Side-chain replacements in a minibinder against a RelB/DinJ family antitoxin

The target was a type II toxin-antitoxin system RelB/DinJ family antitoxin from Enterobacteriaceae.

Target sequence: MALSQISVRIDDELKQRTDETMKLLGTNPTQAITLLYQYIAENGKLPFTVSSRLFSSEEYTRRLITTARSVFEYWRLLTETSSTPRAKNGMAYSMTMAGHISKLHNDLIYDCGTLSGEEVASLMDVMEAILSTPPSFYNGEAGGQELQDKLHAADQTILAIQKNHGLEAQRREDFDFLK

Starting binder sequence: SYEDRFTPEQLQYVKGVKILLKAFFGKMKGEELEAALREFAEVAIDHLREEGINFESPEEVYEFFVYLVDQ

Computed backbone of the complex, before any changes:
Amino acid sequence: MALSQISVRIDDELKQRTDETMKLLGTNPTQAITLLYQYIAENGKLPFTVSSRLFSSEEYTRRLITTARSVFEYWRLLTETSSTPRAKNGMAYSMTMAGHISKLHNDLIYDCGTLSGEEVASLMDVMEAILSTPPSFYNGEAGGQELQDKLHAADQTILAIQKNHGLEAQRREDFDFLK
Amino acid sequence: SYEDRFTPEQLQYVKGVKILLKAFFGKMKGEELEAALREFAEVAIDHLREEGINFESPEEVYEFFVYLVDQ
């Protein structure tokens, strides 16, 4: 009903970089600020913690990238074994993956560390591809070439980001979703 | 409601859970759906607990899953 105005001064470079990132994420400053206010009003706290700065920006960034690789590797495994009737534990792991994908998506919106806007957008595309094109193991139907193309594209995207930030390709057993 | 008891971080996790439930079970109906969700709830309770989402029984998890699917 009644509207109020918020006016702030922001460093020009920070504003430019943030505006570019918001555009790539499909949002804008008005929408982002409104969501921040809604969160604070509903929860009585900020959606981020000052103590989350216990990690260096580089360590935090590596943790984001490692999480992305971990969820991709589990997704890949599930798509490779989707025809197996022993999928119940795999379904529970898939639920865990989907939950962490959603959390990672949210983290990238609020604090992407030292990832570039293009790297963030690329990871968002990977996460959305995983969430919107689930493995076809319920139907026993492989996704065919389209699924293989998506798997390859996602793998290459994460690998390129890993290399840009000094990480090697990692196997699933090296990942810890909670770190 | 369930949303009132979750942190913002848990709500984002649950959003992912909801998407998965609809992908796995969205084409099921009636007794088939009920049986599948009850069976899944038995194994999912521990995974939810690891994320700080605590239910006292698989029946409560089942009710939560029904809620998410009906969203």

Nothing was measured at the bench; all structures and effects on binding were predicted by a model.

Round 1 made the replacement Q12L in the binder's first helix, where Gln12 hydrogen-bonded through backbone to target Ser102 and lay against Lys103 and Asn106. The predicted grip was thereby loosened. The variant had no reliable placement on the target. Leucine may have suited these polar neighbours poorly, and the starting design stayed the baseline.

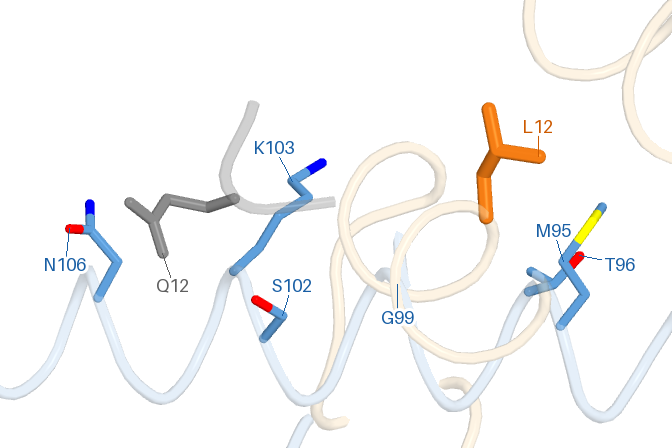
Q12L, with the variant laid onto the earlier pose, showing the old side chain in gray, the new one in orange and target residues, including Ser102, Lys103 and Asn106, in blue. These views use one predicted model apiece and draw its polar contacts as dashes; the discussion ignores those that don't recur across predictions.

Round 2 tried F24D, farther along the first helix, where Phe24 rested on target Met91, Ser94 and Tyr138. With it, the binder was predicted to grip worse. No dependable pose emerged, perhaps because a short, charged side chain could not stand in for a ring on this largely nonpolar patch.

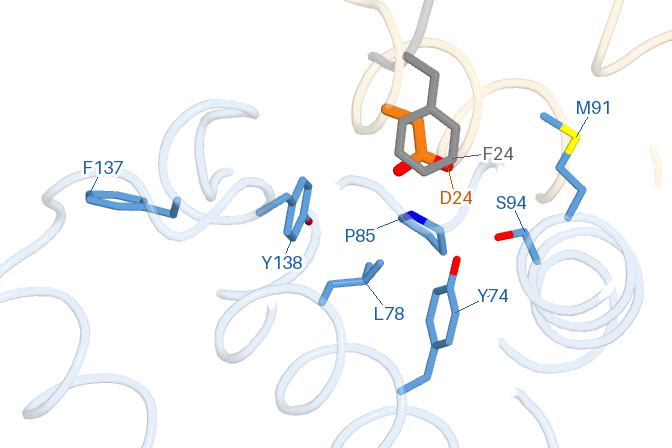
F24D beside target Met91, Ser94 and Tyr138.

Round 3 tried F24E/R49K, changing the same phenylalanine along with binder Arg49, a second-helix residue with no lasting target contact. The pair probably left the binder holding less tightly, according to the model. The pose was again uncertain. Loss of the ring was a plausible cause, though the replacements were not separated.

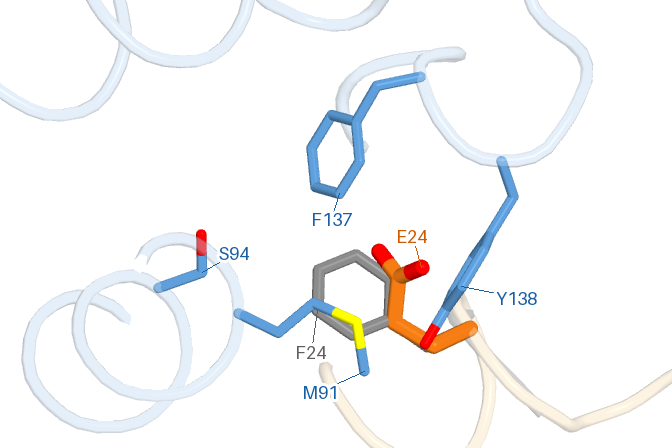
F24E laid onto the earlier pose, near target Met91, Ser94 and Tyr138.

Round 4 altered the binder by Y13E/F24R, removing both the Phe24 ring and first-helix Tyr13, which touched target Thr96, Gly99 and Lys103. Its computed hold was weakened, and it found no settled position. Trading aromatic surface for charge may have cost packing at either site.

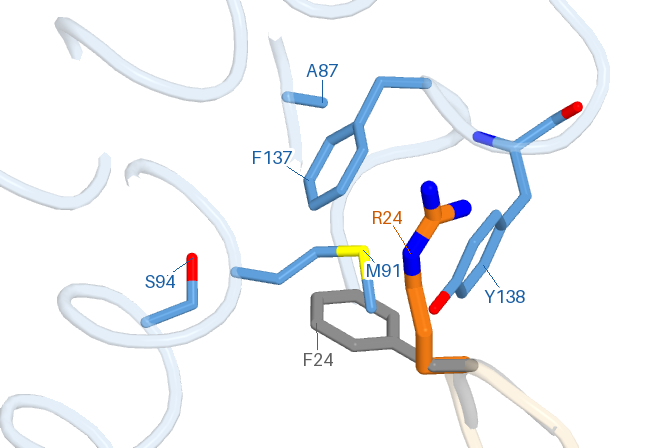
F24R laid onto the earlier pose, near target Ala87, Met91 and Tyr138.

Round 5 tried Q12F/H47I. Binder Gln12 met target Ser102, Lys103 and Asn106, while His47, in the binder's second helix, touched target Ala92, Tyr93 and Met95 and hydrogen-bonded to Thr96. With this pair, the binder gripped better in the prediction and became the baseline.

The pose shifted, putting Phe12 against target Ser102, His105 and Leu131, and Ile47 against target Ala92 and Met95. Binder Tyr13 gained a hydrogen bond to the backbone of target Met95, while binder Glu51 lost its bond to target His100. The new seating may have mattered most, and neither replacement could be credited alone.

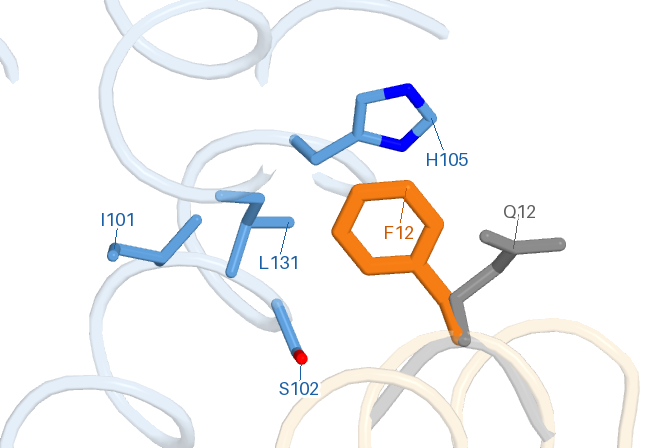
Q12F, with the old binder laid onto the new pose, near target Ser102, His105 and Leu131.

Round 6 tried G16D in the first helix, where glycine only grazed target Leu131. This was expected to leave the binder less tightly bound, and it was dropped. Asp16 lay against Leu131 and hydrogen-bonded to target His105 and the Ser102 backbone. However, the pose moved, parting binder Phe12 from target Leu131, and binder Leu20 and Leu21 from target Met91. The lost packing possibly outweighed the new bonds.

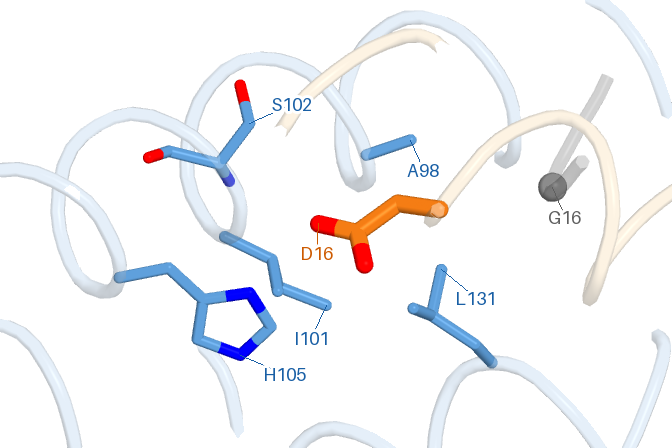
G16D beside target Ser102, His105 and Leu131.

Round 7 changed the binder by L20M/E51W. First-helix Leu20 sat on target Met91, Ser94 and Met95, and second-helix Glu51 touched target Gly99. The modelled grip was thereby greatly loosened. No trustworthy pose remained to explain this, although either a longer chain at position 20 or a bulky ring at 51 could have crowded the interface.

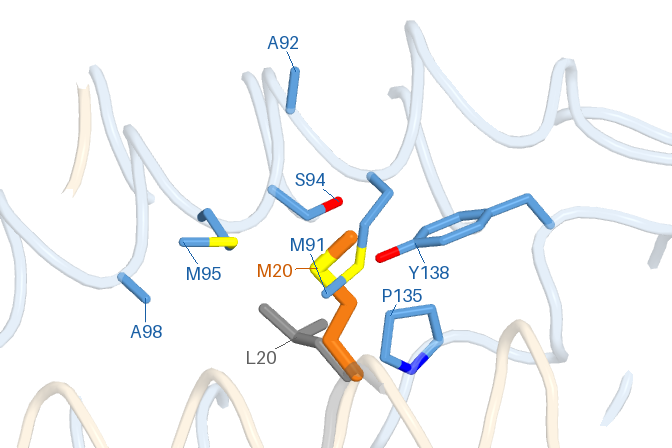
L20M laid onto the earlier pose, near target Met91, Ser94 and Met95.

Round 8 tried F24E alone, with binder Phe24 now lying on target Ala87, Gly90 and Met91. With it, the binder was predicted to grip about the same, and the baseline stood. Glu24 still touched Met91 and hydrogen-bonded to target Ser136, while binder Leu21 lost contact with Met91. In this pose, a polar partner apparently offset the missing ring.

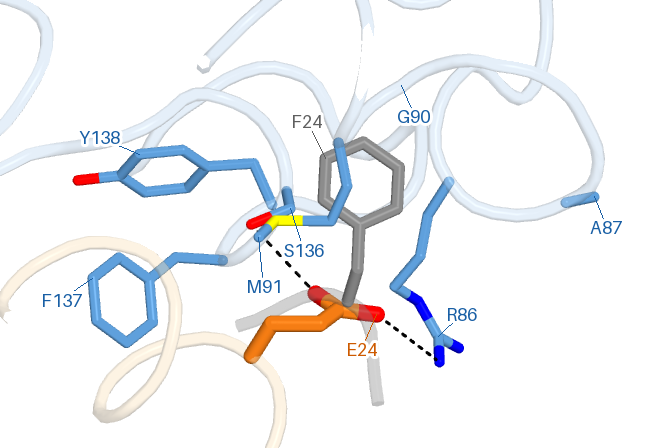
F24E beside target Ala87, Met91 and Ser136.

Round 9 tried F24E/F40V, adding a change at second-helix Phe40, which covered target Met91, Ala92 and Met95. By the model's estimate, the pair left the binder holding more tightly, and both were carried forward.

The pose shifted again. Glu24 fitted against target Met91, Pro135 and Ser136, hydrogen-bonding to the serine's backbone and side chain. Val40 met target Lys88 and Met91, and Phe65 of the binder's third helix reached target Met95. Since F24E alone had been neutral, F40V made the difference in its presence, perhaps because a smaller side chain let the helices reseat.

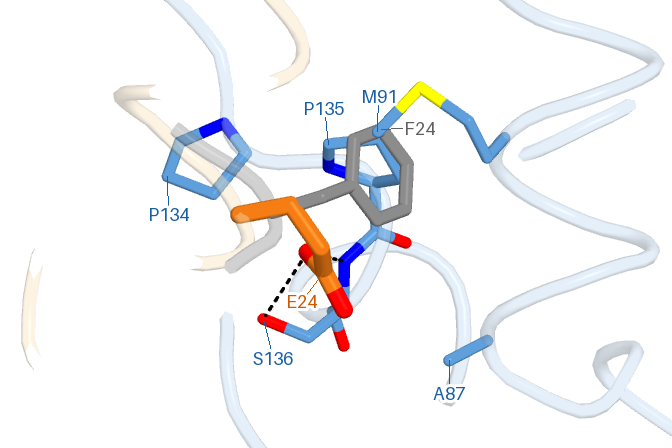
F24E, with the old binder laid onto the new pose, near target Met91, Pro135 and Ser136.

Round 10 applied G16D to this baseline, where Gly16 still only brushed target Leu131. The predicted grip was thereby tightened, and Asp16 was kept. It rested on Leu131, while binder Leu20 regained target Met95, binder Phe12 reached target Ile109 and binder Glu9 hydrogen-bonded to target Asn106. The replacement that had hurt in round 6 now seemed to fit without displacing other contacts.

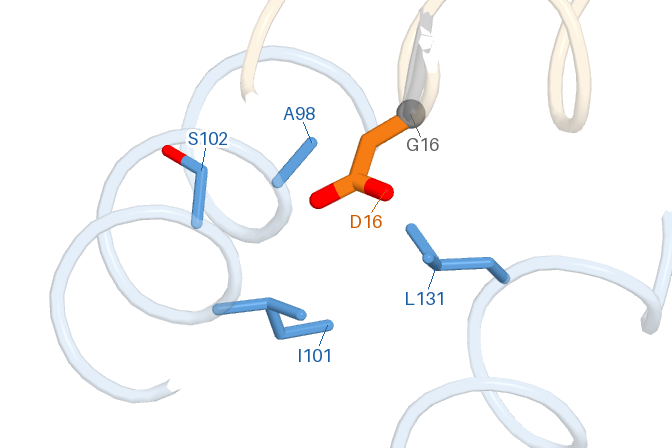
G16D, with the old binder laid onto the new pose, near target Ser102 and Leu131.

Round 11 tried E9N/Y13L in the first helix. Glu9 bonded to target Asn106, while Tyr13 lay across target Ala98, Gly99 and Ser102 and hydrogen-bonded to the Met95 backbone. With these replacements, the binder was computed to grip far worse. Asn9 preserved the bond to Asn106, but Leu13 touched only Ser102, and binder Leu48 left target Met95. Losing tyrosine's ring and hydroxyl was the likelier cause, though it was not isolated.

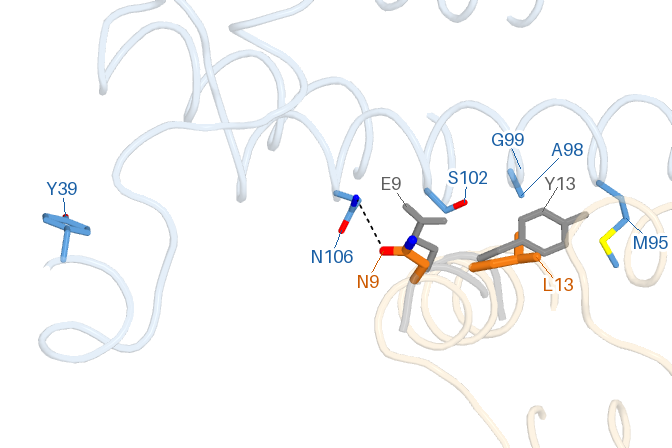
E9N/Y13L beside target Met95, Ala98, Gly99, Ser102 and Asn106.

Round 12 tried T7H/I47S. Thr7, in a binder loop, had no regular partner, and Ile47 touched target Ala92 and Met95. The pair was expected to leave binding about as tight, and was not kept. Ser47 retained only Met95 and binder Tyr13 lost its backbone hydrogen bond, but His7 reached target Tyr39 and binder Ile19 reached target Ser132. Gains and losses may have cancelled.

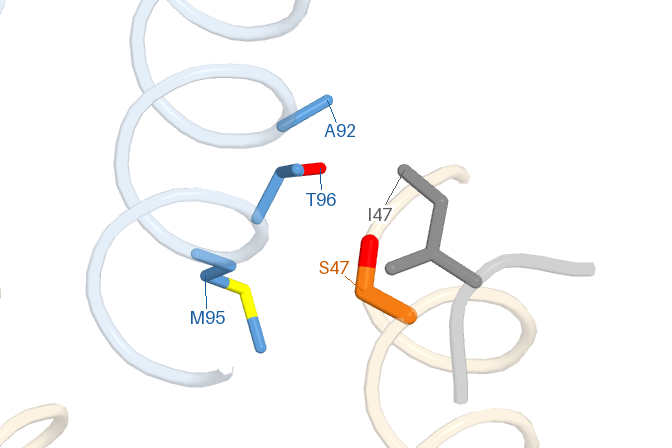
I47S beside target Ala92, Met95 and Thr96.

Round 13 altered the binder by E24F, where Glu24 touched target Met91, Pro134 and Pro135 and hydrogen-bonded to Ser136. Its modelled hold was loosened. The ring spread over target Ala87, Gly90, Met91, Ser94, Pro135 and Tyr138, but could not bond to Ser136, and binder Ala23 left target Ser132. In this seating, the hydrogen bonds appeared to be worth more than broad aromatic contact.

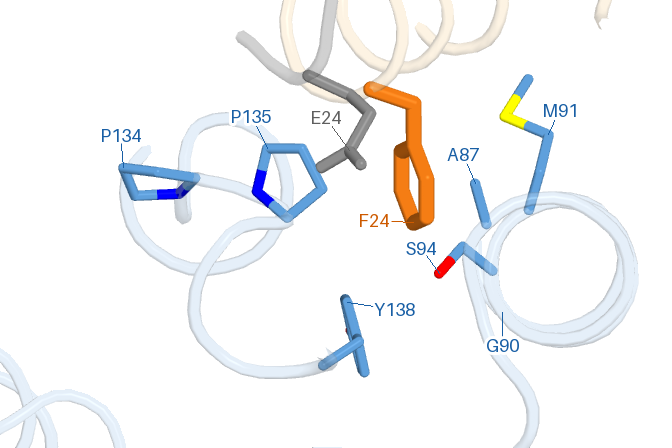
E24F beside target Met91, Pro135 and Tyr138.

Round 14 tried I19Q in the first helix, where isoleucine leaned on target Leu131. With it, the binder gripped about equally in the prediction, so Ile19 stayed. Gln19 kept that contact and hydrogen-bonded to target Glu128, a gain perhaps offset as binder Glu9 left target Asn106 and binder Leu20 left target Met95.

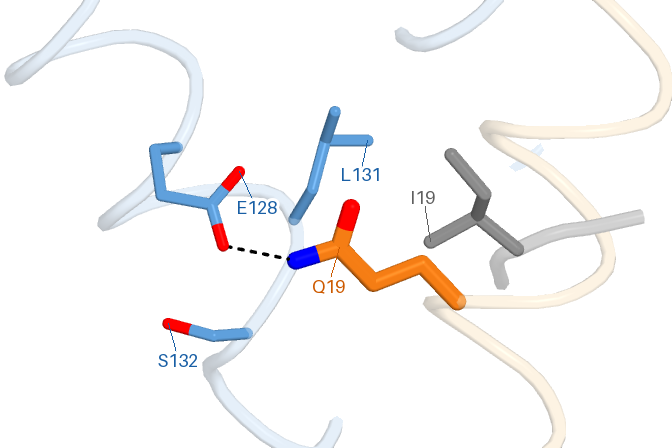
I19Q beside target Glu128, Leu131 and Ser132.

Round 15 tried I19Y/I47Y, at the isoleucines facing target Leu131 and the Ala92 and Met95 patch, respectively. This left the binder far less tightly bound in the model. Tyr19 touched target Leu131 and Ser132, but Tyr47 kept only Ala92, and binder Leu20 also lost Met95. The larger rings may have held the binder off that methionine, though their separate effects were unknown.

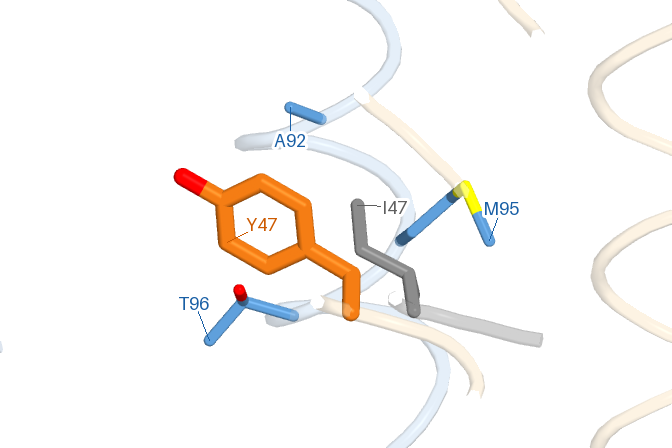
I47Y beside target Ala92, Met95 and Thr96.

Round 16 changed the binder by F12Q, where Phe12 lay on target His105 and Ile109. The computed grip was thereby tightened, and this became the baseline. Gln12 nestled against target Ser102, His105 and Asn106 and hydrogen-bonded to His105, although binder Glu9 lost Asn106. An amide seemed to suit this polar patch, in agreement with round 1. This also hinted that the gain in round 5 owed more to H47I, although the backgrounds differed.

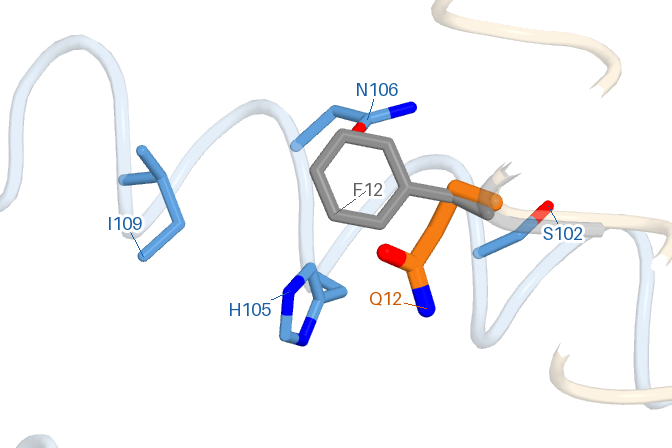
F12Q beside target Ser102, His105, Asn106 and Ile109.

Round 17 tried E24D/I47V. Glu24 touched target Met91 and Pro135 and bonded to Ser136, while Ile47 rested on target Ala92 and Met95. With both side chains shortened, the binder was predicted to grip worse. Val47 kept the same partners, but Asp24 traded Pro135 and Ser136 for hydrogen bonds to the backbone of target Phe137, Tyr138 and Asn139. Binder Gln12 also lost target Asn106. Glutamate's reach may have mattered, though a cost from valine could not be excluded.

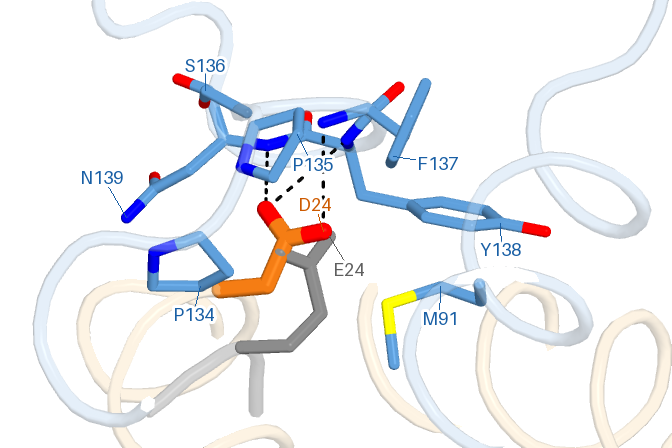
E24D beside target Met91, Ser136, Phe137, Tyr138 and Asn139.

The best design was that of round 16, carrying G16D/F24E/F40V/H47I, with position 12 back to glutamine. It was predicted to bind far better than the start, through a confidently modelled interface.

Final binder sequence: SYEDRFTPEQLQYVKDVKILLKAEFGKMKGEELEAALREVAEVAIDILREEGINFESPEEVYEFFVYLVDQ

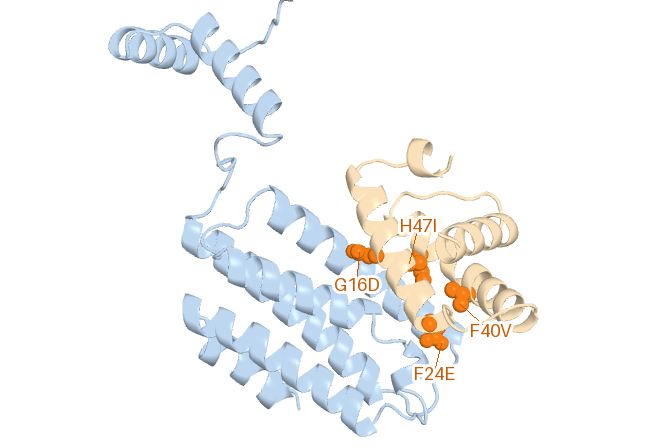
The whole final complex, with the target in pale blue, the binder in pale orange and side chains that differ from the start as orange spheres.

Overall, the predictions favored a nonpolar binder surface around target Met91 and Met95. Binder Val17, Leu20, Ala44, Ile47, Leu48 and Phe65 surrounded Met95, while binder Leu21, Phe25 and Val40 covered Met91. Moderate size seemed to suit the second helix, with valine at 40 and isoleucine at 47, although serine at 47 was tolerated alongside T7H. Nearby, binder Ile19 rested on target Leu131 and Ser132, and glutamine served about as well at that position.

Around this core, the predictions favored well-placed hydrogen bonds from binder to target: Gln12 to His105, Tyr13 to the Met95 backbone, Asp16 to the Ser102 backbone and Glu24 to Ser136. The acids at 16 and 24 helped only in designs carrying Val40, so their value appeared to depend on the pose. The predictions went against leucine at 12 and, in the later pose, phenylalanine at 12 or 24. They also disfavored paired replacements that removed Tyr13, shortened both 24 and 47, or put bulkier side chains at 19 and 47 or at 20 and 51.